Target, the tail fiber assembly protein of Escherichia coli (residues unprefixed): MVDSVFSPTENAFYLVALKYDYLTAGTWPSDGINIDAEDALVFMGNAPEGKMRGIGDDGLPCWVDLPSPTHKEQLAAADS

Starting antibody Fv (heavy chain H: and light chain L:, each numbered sequentially): VH: DVQLQESGPSLVKPSQTLSLTCSVTGDSFGYSLWSWIRKFPGNRLEYMGFVTEQGFALYNPSLKSRISITRDTSKNQYYLDLNSVTTEDTATYYCANFPPDYWGQGTLVTVSA VL: DIVLTQSPATLSVTPGNSVSLSCRASQSVSKLFHWYQQKSHESPRLLIKYASELFSGIPSRFSGSGSGTDFTLSINSVETEDFGMYFCQQIFNFLLTFGGGTKLEIK

Here is the predicted structure of the unmutated complex.
Amino acid sequence: MVDSVFSPTENAFYLVALKYDYLTAGTWPSDGINIDAEDALVFMGNAPEGKMRGIGDDGLPCWVDLPSPTHKEQLAAADS
Amino acid sequence: DVQLQESGPSLVKPSQTLSLTCSVTGDSFGYSLWSWIRKFPGNRLEYMGFVTEQGFALYNPSLKSRISITRDTSKNQYYLDLNSVTTEDTATYYCANFPPDYWGQGTLVTVSA
Amino acid sequence: DIVLTQSPATLSVTPGNSVSLSCRASQSVSKLFHWYQQKSHESPRLLIKYASELFSGIPSRFSGSGSGTDFTLSINSVETEDFGMYFCQQIFNFLLTFGGGTKLEIK
């Protein structure tokens, strides 16, 4: 299983298998929250279309909408 | 969307170090782990390992004594070094995110005297 | 290592017919399981993630099922662009492993 903690301030995953390396470097997150391995794999990977990884109310990752493109940006994308 | 592109030599002599670069462009926000995978002649795929966004790596145990995966954040690149290659290391090498859902185009590296 | 065994090794099919590809894992991987397609001279393309979730942009004629040790990729009404190699993959642990592949070829 992929064991990790999630840092809400960094919006980043820290692997337990590498904890010693992080501690030696002084970079193991103090705000790390344990996350189920299946959820970690989902949120480490590619976001659904139109989404990005954000921080949920519980401090764990969730999918949030990407900022909407402006009208100009939408027209430019359609032209390409 | 994120794009990955492998670069490096296509021919390496036995006992040398195989060194490849993966250049990452586009929107890579949120991706945590960056992988190297290879495909041998005969269509066998092998996961080689990954480097985290914090610069630490985990390797396939079969390669652990020979492999190094590193990154350069300022160039948005990460690297594969495989030491002491033999003809059995001839393969197409891919860089990819983790779990791999974006792959580079692949680069064939032949190990031959 | 978690060994993935794909069957059959080669599957010949006439376009328009439907097929199923099998992958068995040597231990349970829950639903932490992906399917890839690789055509000649192309990189692998993710088709199905987490056993059954269709990846963005993949035609709906592809579907996946299974959990634990037995997994199936189904293609309804095979099209000529579908011929190529299909690989299964487990992501249950950091030592990711792939199946040996099934070649889908024209009958």

All structures here are computed models, and all binding outcomes are predictions rather than measurements.

## Variant 1

The swaps are H:F56->M and H:P99->G. Predicted verdict: neutral. In CDR-H2, methionine keeps the ring's packing against D21 and Y22 but not L18. In CDR-H3, glycine gives up proline's faint contact with L41 and G45. L:F92 also loses its backbone hydrogen bond to M1. The starting design remains the reference, the best so far.

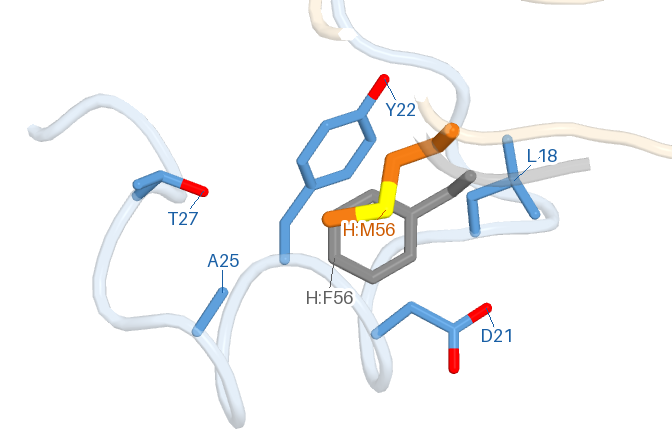
H:F56->M near L18, D21 and Y22, with the old side chain gray, the new one orange and target residues blue. Only one of the repeated predictions is pictured each time, with dashes for its possible hydrogen bonds; the text follows the consensus of the predictions, so the two can differ.

## Variant 2

For binding to the target, combining H:F98->I, H:Y102->L and L:N93->L is predicted to be harmful. In the reference, H:F98 rests on L41 and M44, H:Y102 lies against N46, and L:N93 grazes M1 and V2. The variant cannot be placed reliably, so its contacts are unknown. Removing both aromatic rings from CDR-H3 may be the cost.

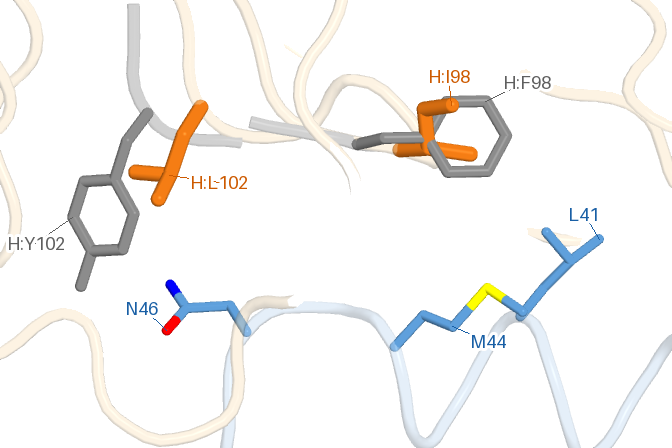
H:F98->I and H:Y102->L with target residues L41, M44 and N46.

## Variant 3

Following H:Y31->L and L:S30->H, the target is expected to be bound about as well as by the reference. Leucine in CDR-H1 still covers G45 and N46 but cannot hydrogen-bond to N46, and histidine in CDR-L1 drops serine's bond to E38. New contacts may compensate: H:F29 meets M52, L:F94 meets A17, and H:T52 hydrogen-bonds to Y22. Neither swap is kept.

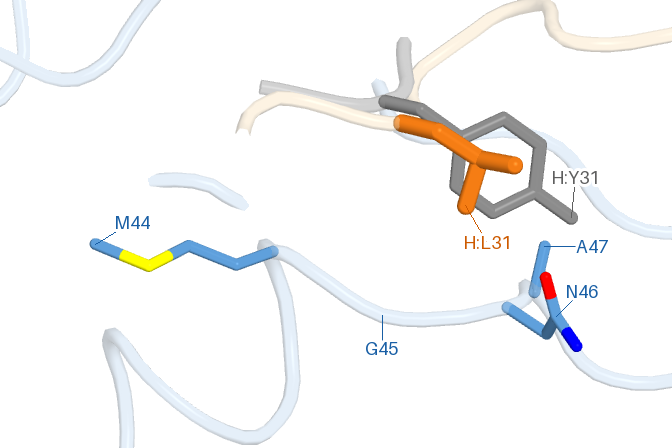
H:Y31->L beside the target stretch from M44 to A47.

## Variant 4

The binder is changed by H:L58->I and L:L32->I, with no net effect on predicted binding. H:I58 packs against L18 as leucine does, while L:I32 holds on to E38 but no longer packs against L41. Keeping size and hydrophobicity probably makes the pair tolerable. The reference stands.

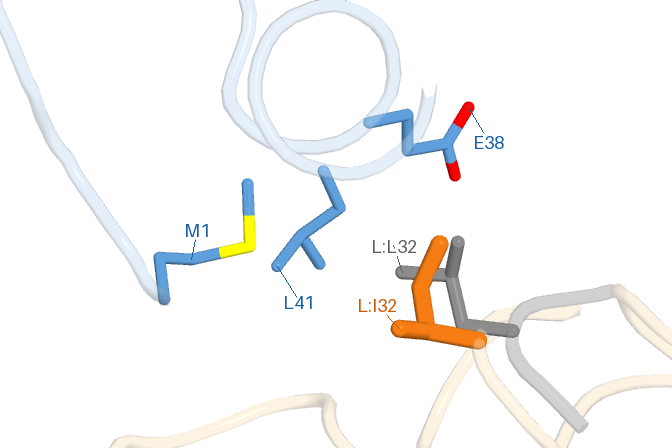
L:L32->I with M1, E38 and L41 of the target.

## Variant 5

Modelled binding by the variant with H:L33->D and H:Y102->D resembles that of the reference. H:L33's packing against L15 and M44 gives way to a glancing contact with A17, and H:D102 leaves N46. However, the antibody sits in a different pose, so this does not show that the original arrangement tolerates aspartate. The contacts do not explain the tie, and both swaps are dropped.

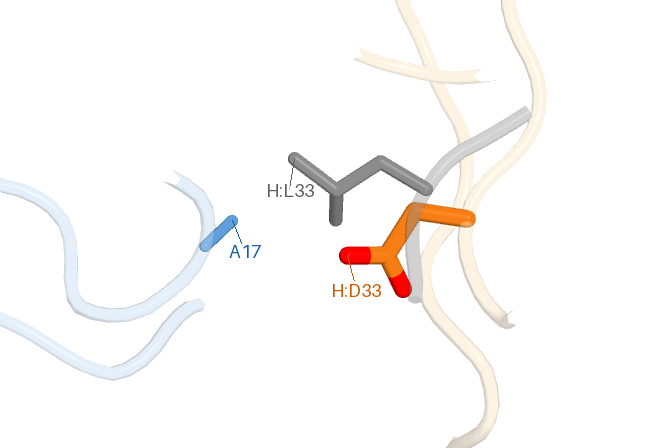
H:L33->D near A17, with the old binder laid onto the new pose.

## Variant 6

The computed effect of H:F98->L with H:Y102->Q on binding is negative. The swaps remove the rings that lie against L41, M44 and N46, and no dependable pose emerges. As in variant 2, a smaller hydrophobic residue may be a poor substitute for H:F98, but H:Y102 changes in both cases too.

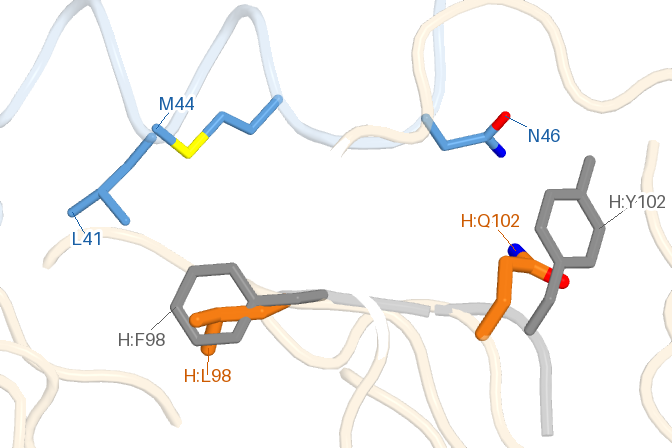
H:F98->L and H:Y102->Q with L41, M44 and N46 of the target.

## Variant 7

The swaps are H:Q54->Y, H:L58->Y and L:S30->N. Predicted verdict: a large loss. In the reference, H:Q54 fits against Y14 and Y22 and hydrogen-bonds to Y22, H:L58 touches L18, and L:S30 bonds to E38. The variant's placement is too uncertain to read contacts from. Two bulky tyrosines may crowd the CDR-H2 surface, since variant 3 suggests the E38 bond can be spared.

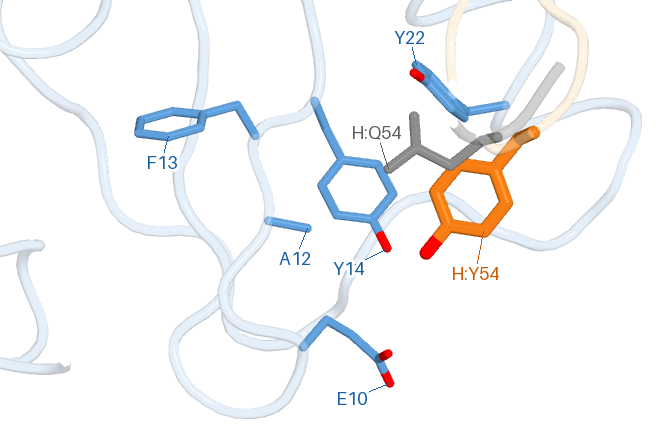
H:Q54->Y near F13, Y14 and Y22, with the variant laid onto the earlier design's pose.

## Variant 8

For binding to the target, H:P99->Q with L:F94->V is predicted to be inconsequential. Glutamine hydrogen-bonds to the backbone of L41, a residue proline only brushes. In CDR-L3, valine packs against V2 more fully than phenylalanine does, and L:F92 gains a backbone bond to V2. H:F56 loses L18, perhaps offsetting these additions. The reference is unchanged.

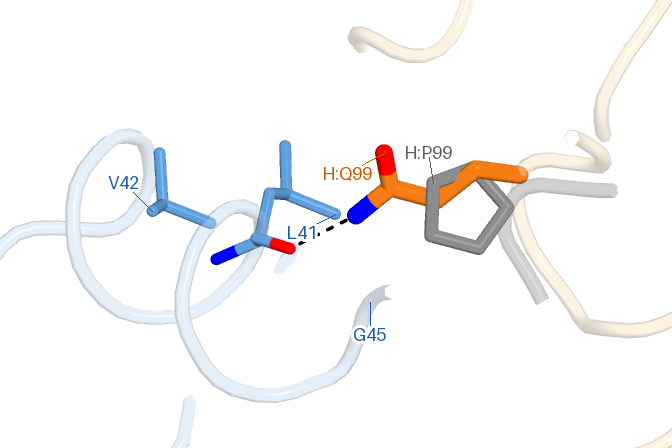
H:P99->Q beside target residues L41, V42 and G45.

## Variant 9

Following H:Y31->R and L:F92->Y, the target is expected to be bound better than by the reference. Where H:Y31 engages G45 and N46, arginine instead hydrogen-bonds to the backbone of E10 and N11. Its length and multiple donors suit backbone carbonyls, although it comes close to the like charge of R53.

L:Y92 still packs against M1, but its backbone bond moves from M1 to V2, and H:L58 gains contact with A17. Either swap could account for the gain. This variant becomes the reference.

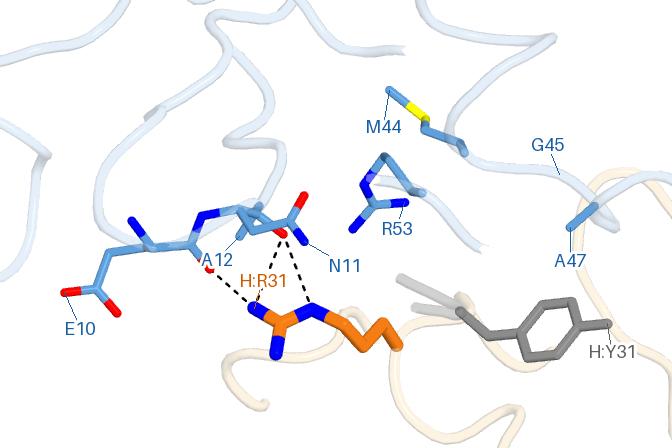
H:Y31->R with E10, N11, G45 and R53 of the target.

## Variant 10

The binder is changed by H:L58->I and L:L32->F. What follows for predicted binding is impairment. H:I58 retains L18 but loses A17. L:F32 meets the same E38 and L41 as leucine, while nearby L:S30 loses its bond to E38. The larger ring may disturb CDR-L1 without finding a new partner, though the lost A17 contact could also matter.

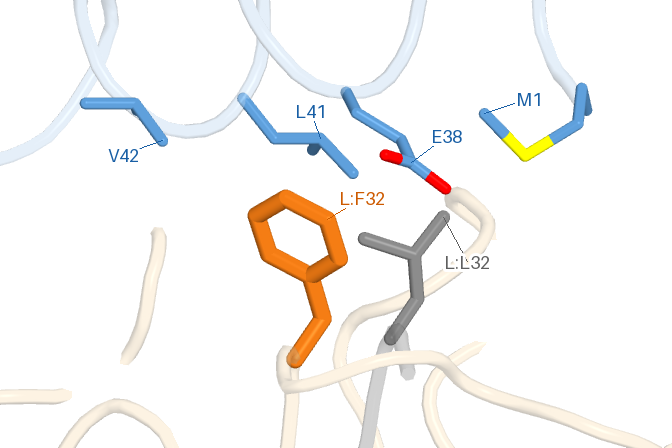
L:L32->F among target residues M1, E38, L41 and V42.

## Variant 11

Modelled binding by the variant with H:Y102->L, L:I91->N and L:F94->L trails that of the reference. H:L102 only skims N46, L:N91 lightly touches V2 as well as L41, and L:L94 stays against V2. H:F29 gains M52 and L66, and H:F98 packs against M44, but H:L58 loses A17 and L:S30 its bond to E38. A polar amide replacing isoleucine beside hydrophobic V2 and L41 is a plausible cause.

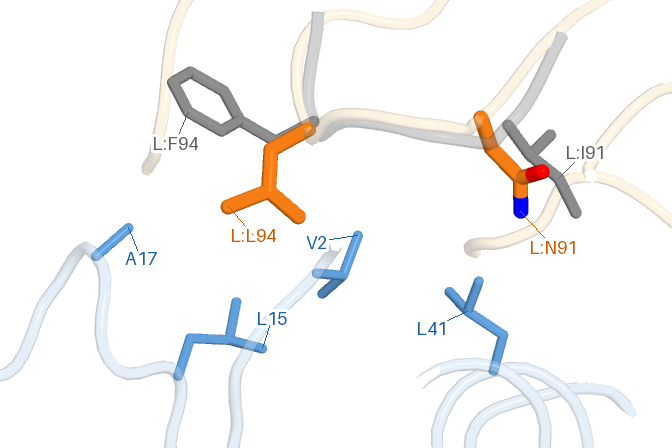
L:F94->L and L:I91->N near V2, L15, A17 and L41.

## Variant 12

The computed effect of H:L33->F, H:F56->M and H:Y102->F on binding is positive. In this reference H:L33 hardly reaches L15 and M44, whereas phenylalanine packs against both, probably filling this hydrophobic patch better. H:E53 also gains packing against A12 and a hydrogen bond to the F13 backbone.

Meanwhile, H:M56 keeps D21 and Y22 but not L18, H:F102 loosens from N46, H:F98 loses L41, and L:S30 loses its bond to E38. All three swaps enter the new reference, with no single one shown to be responsible.

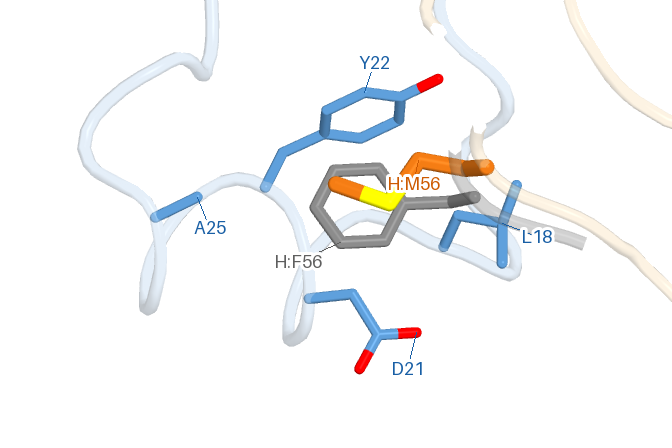
H:F56->M with target residues L18, D21, Y22 and A25.

## Variant 13

The swaps are H:D27->G and L:N93->D. Predicted verdict: gain. Glycine in CDR-H1 gives up a marginal contact with N46, and aspartate in CDR-L3 grazes M1 and V2 just as asparagine does. These contacts do not explain the improvement, which might come from loop shape or charge. Both swaps are carried forward.

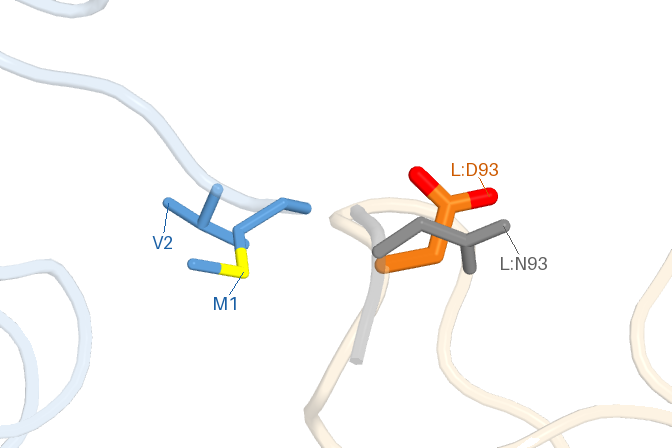
L:N93->D next to the target's M1 and V2.

## Variant 14

For binding to the target, H:F102->L with L:F94->L is predicted to be beneficial. H:F102 packs against N46 in the current reference, and leucine does likewise. L:L94 keeps V2 and trades A17 for L15, joining the hydrophobic patch around H:F33. H:F98 gains packing against M44, while H:L58 loses L18.

This becomes the reference. Both leucines also appear in variant 11, which casts suspicion on L:I91->N there, although the backgrounds differ.

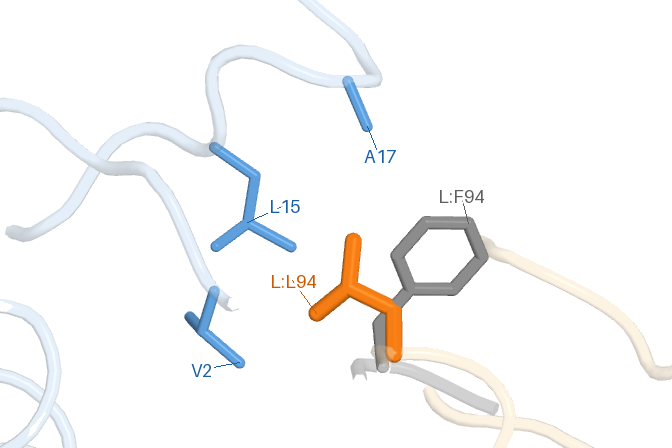
L:F94->L with V2, L15 and A17 of the target.

## Variant 15

Following H:N97->D and H:F98->I, the target is expected to be bound far worse than by the reference. H:N97 brushes G45 and N46, and aspartate only N46. Isoleucine reduces the ring's packing against M44 to slight contact with M44 and G45. L:L32 also loses L41 and L:Y50 loses V42, suggesting that this part of CDR-H3 helps seat the light chain against the target's helix.

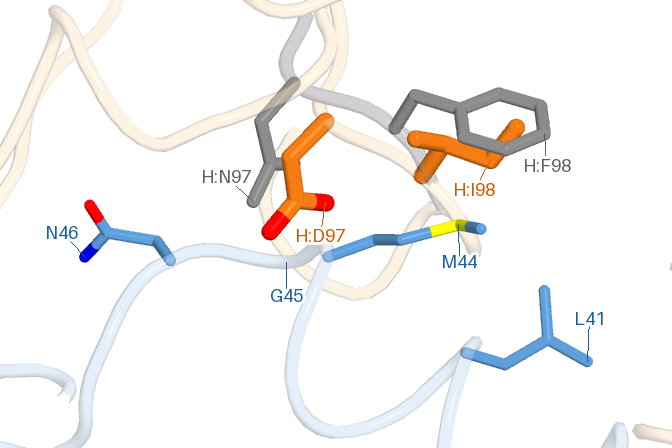
H:F98->I and H:N97->D near L41, M44, G45 and N46.

## Variant 16

The binder is changed by H:F33->D, H:N97->H and H:D101->T. What follows for predicted binding is severe impairment. H:F33 packs against F13, L15 and M44, whereas aspartate makes no lasting contact, probably because a short, charged side chain suits this nonpolar surface poorly. H:E53 loses A12 and F13, and H:F98 loses M44.

H:H97 remains peripheral, skimming M44, G45 and N46. A new hydrogen bond from H:T101 to N46 and restored packing of H:L58 against L18 do not make up the difference.

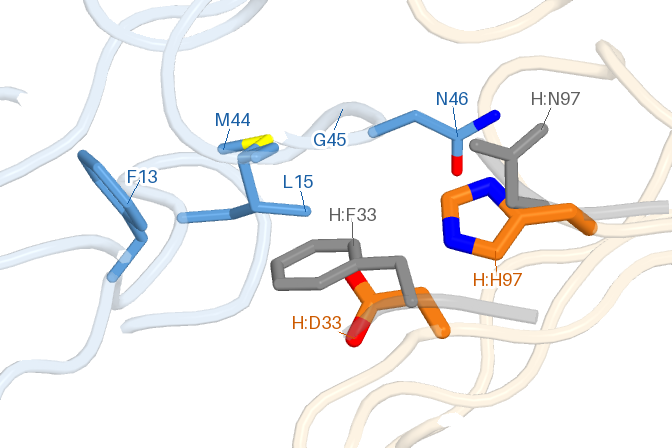
H:F33->D and H:N97->H with target residues F13, L15, M44, G45 and N46.

## Variant 17

Modelled binding by the variant with H:D101->R and H:L102->I trails that of the reference. Arginine, like aspartate, scarcely reaches N46, and isoleucine loses leucine's packing there. H:S32 and H:N97 gain hydrogen bonds to N46, but L:Y50 loses V42. The charge reversal or isoleucine's branching near the backbone may shift the base of CDR-H3.

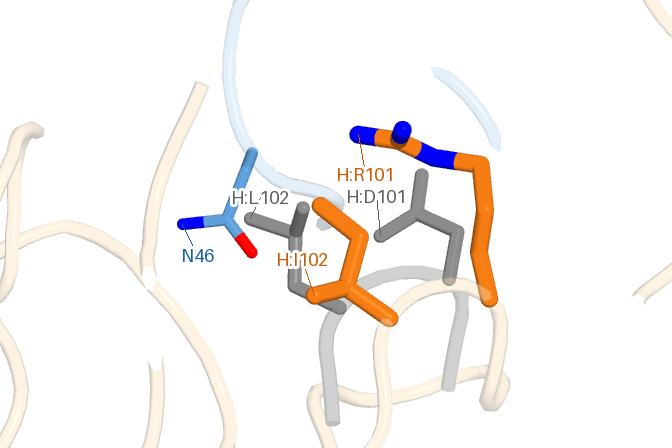
H:D101->R and H:L102->I beside the target's N46.

## Final design

Variant 14 is the best overall, with a confidently modelled interface and far better predicted binding than the start. It carries H:D27->G, H:Y31->R, H:L33->F, H:F56->M, H:Y102->L, L:F92->Y, L:N93->D and L:F94->L.

Final sequence: VH: DVQLQESGPSLVKPSQTLSLTCSVTGGSFGRSFWSWIRKFPGNRLEYMGFVTEQGMALYNPSLKSRISITRDTSKNQYYLDLNSVTTEDTATYYCANFPPDLWGQGTLVTVSA VL: DIVLTQSPATLSVTPGNSVSLSCRASQSVSKLFHWYQQKSHESPRLLIKYASELFSGIPSRFSGSGSGTDFTLSINSVETEDFGMYFCQQIYDLLLTFGGGTKLEIK

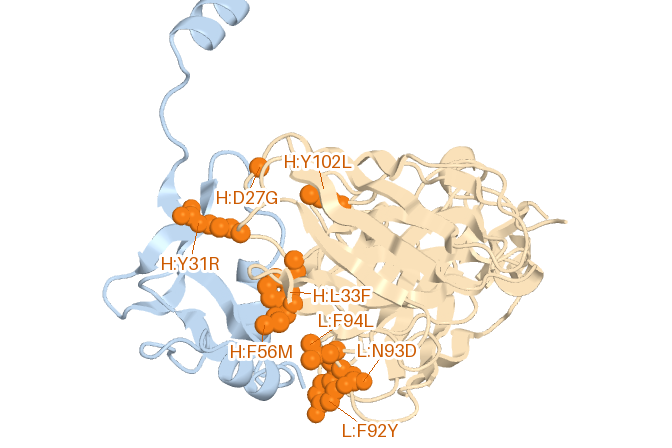
The whole final complex, with the target pale blue, the binder pale orange and side chains that differ from the start as orange spheres.

## What the target wants

The predictions favor hydrophobic cover for F13, L15 and M44, supplied by aromatic H:F33, H:F50 and H:F98 together with L:L94. Nearby, L:L32, L:I91 and H:P99 pack against L41, L:Y50 against V42, and H:L102 against N46.

Around this core, the favored designs mix hydrogen bonds with packing. H:T52 and H:Q54 bond to Y22, where methionine or phenylalanine at H:56 also fits. H:E53 and H:Q54 bond to the F13 backbone, and H:E53 forms a salt bridge with R53. The long H:R31 reaches N11, and aromatic L:Y92 rests on M1 while pairing its backbone with M1 and V2.

Because swaps always come in groups, the cautions are inferences. The predictions argue against shrinking H:F98, placing charged or polar residues at H:33 or L:91, adding bulky rings at H:54, H:58 or L:32, and pairing arginine at H:101 with isoleucine at H:102. They favor preserving hydrophobic packing over adding hydrogen bonds to N46.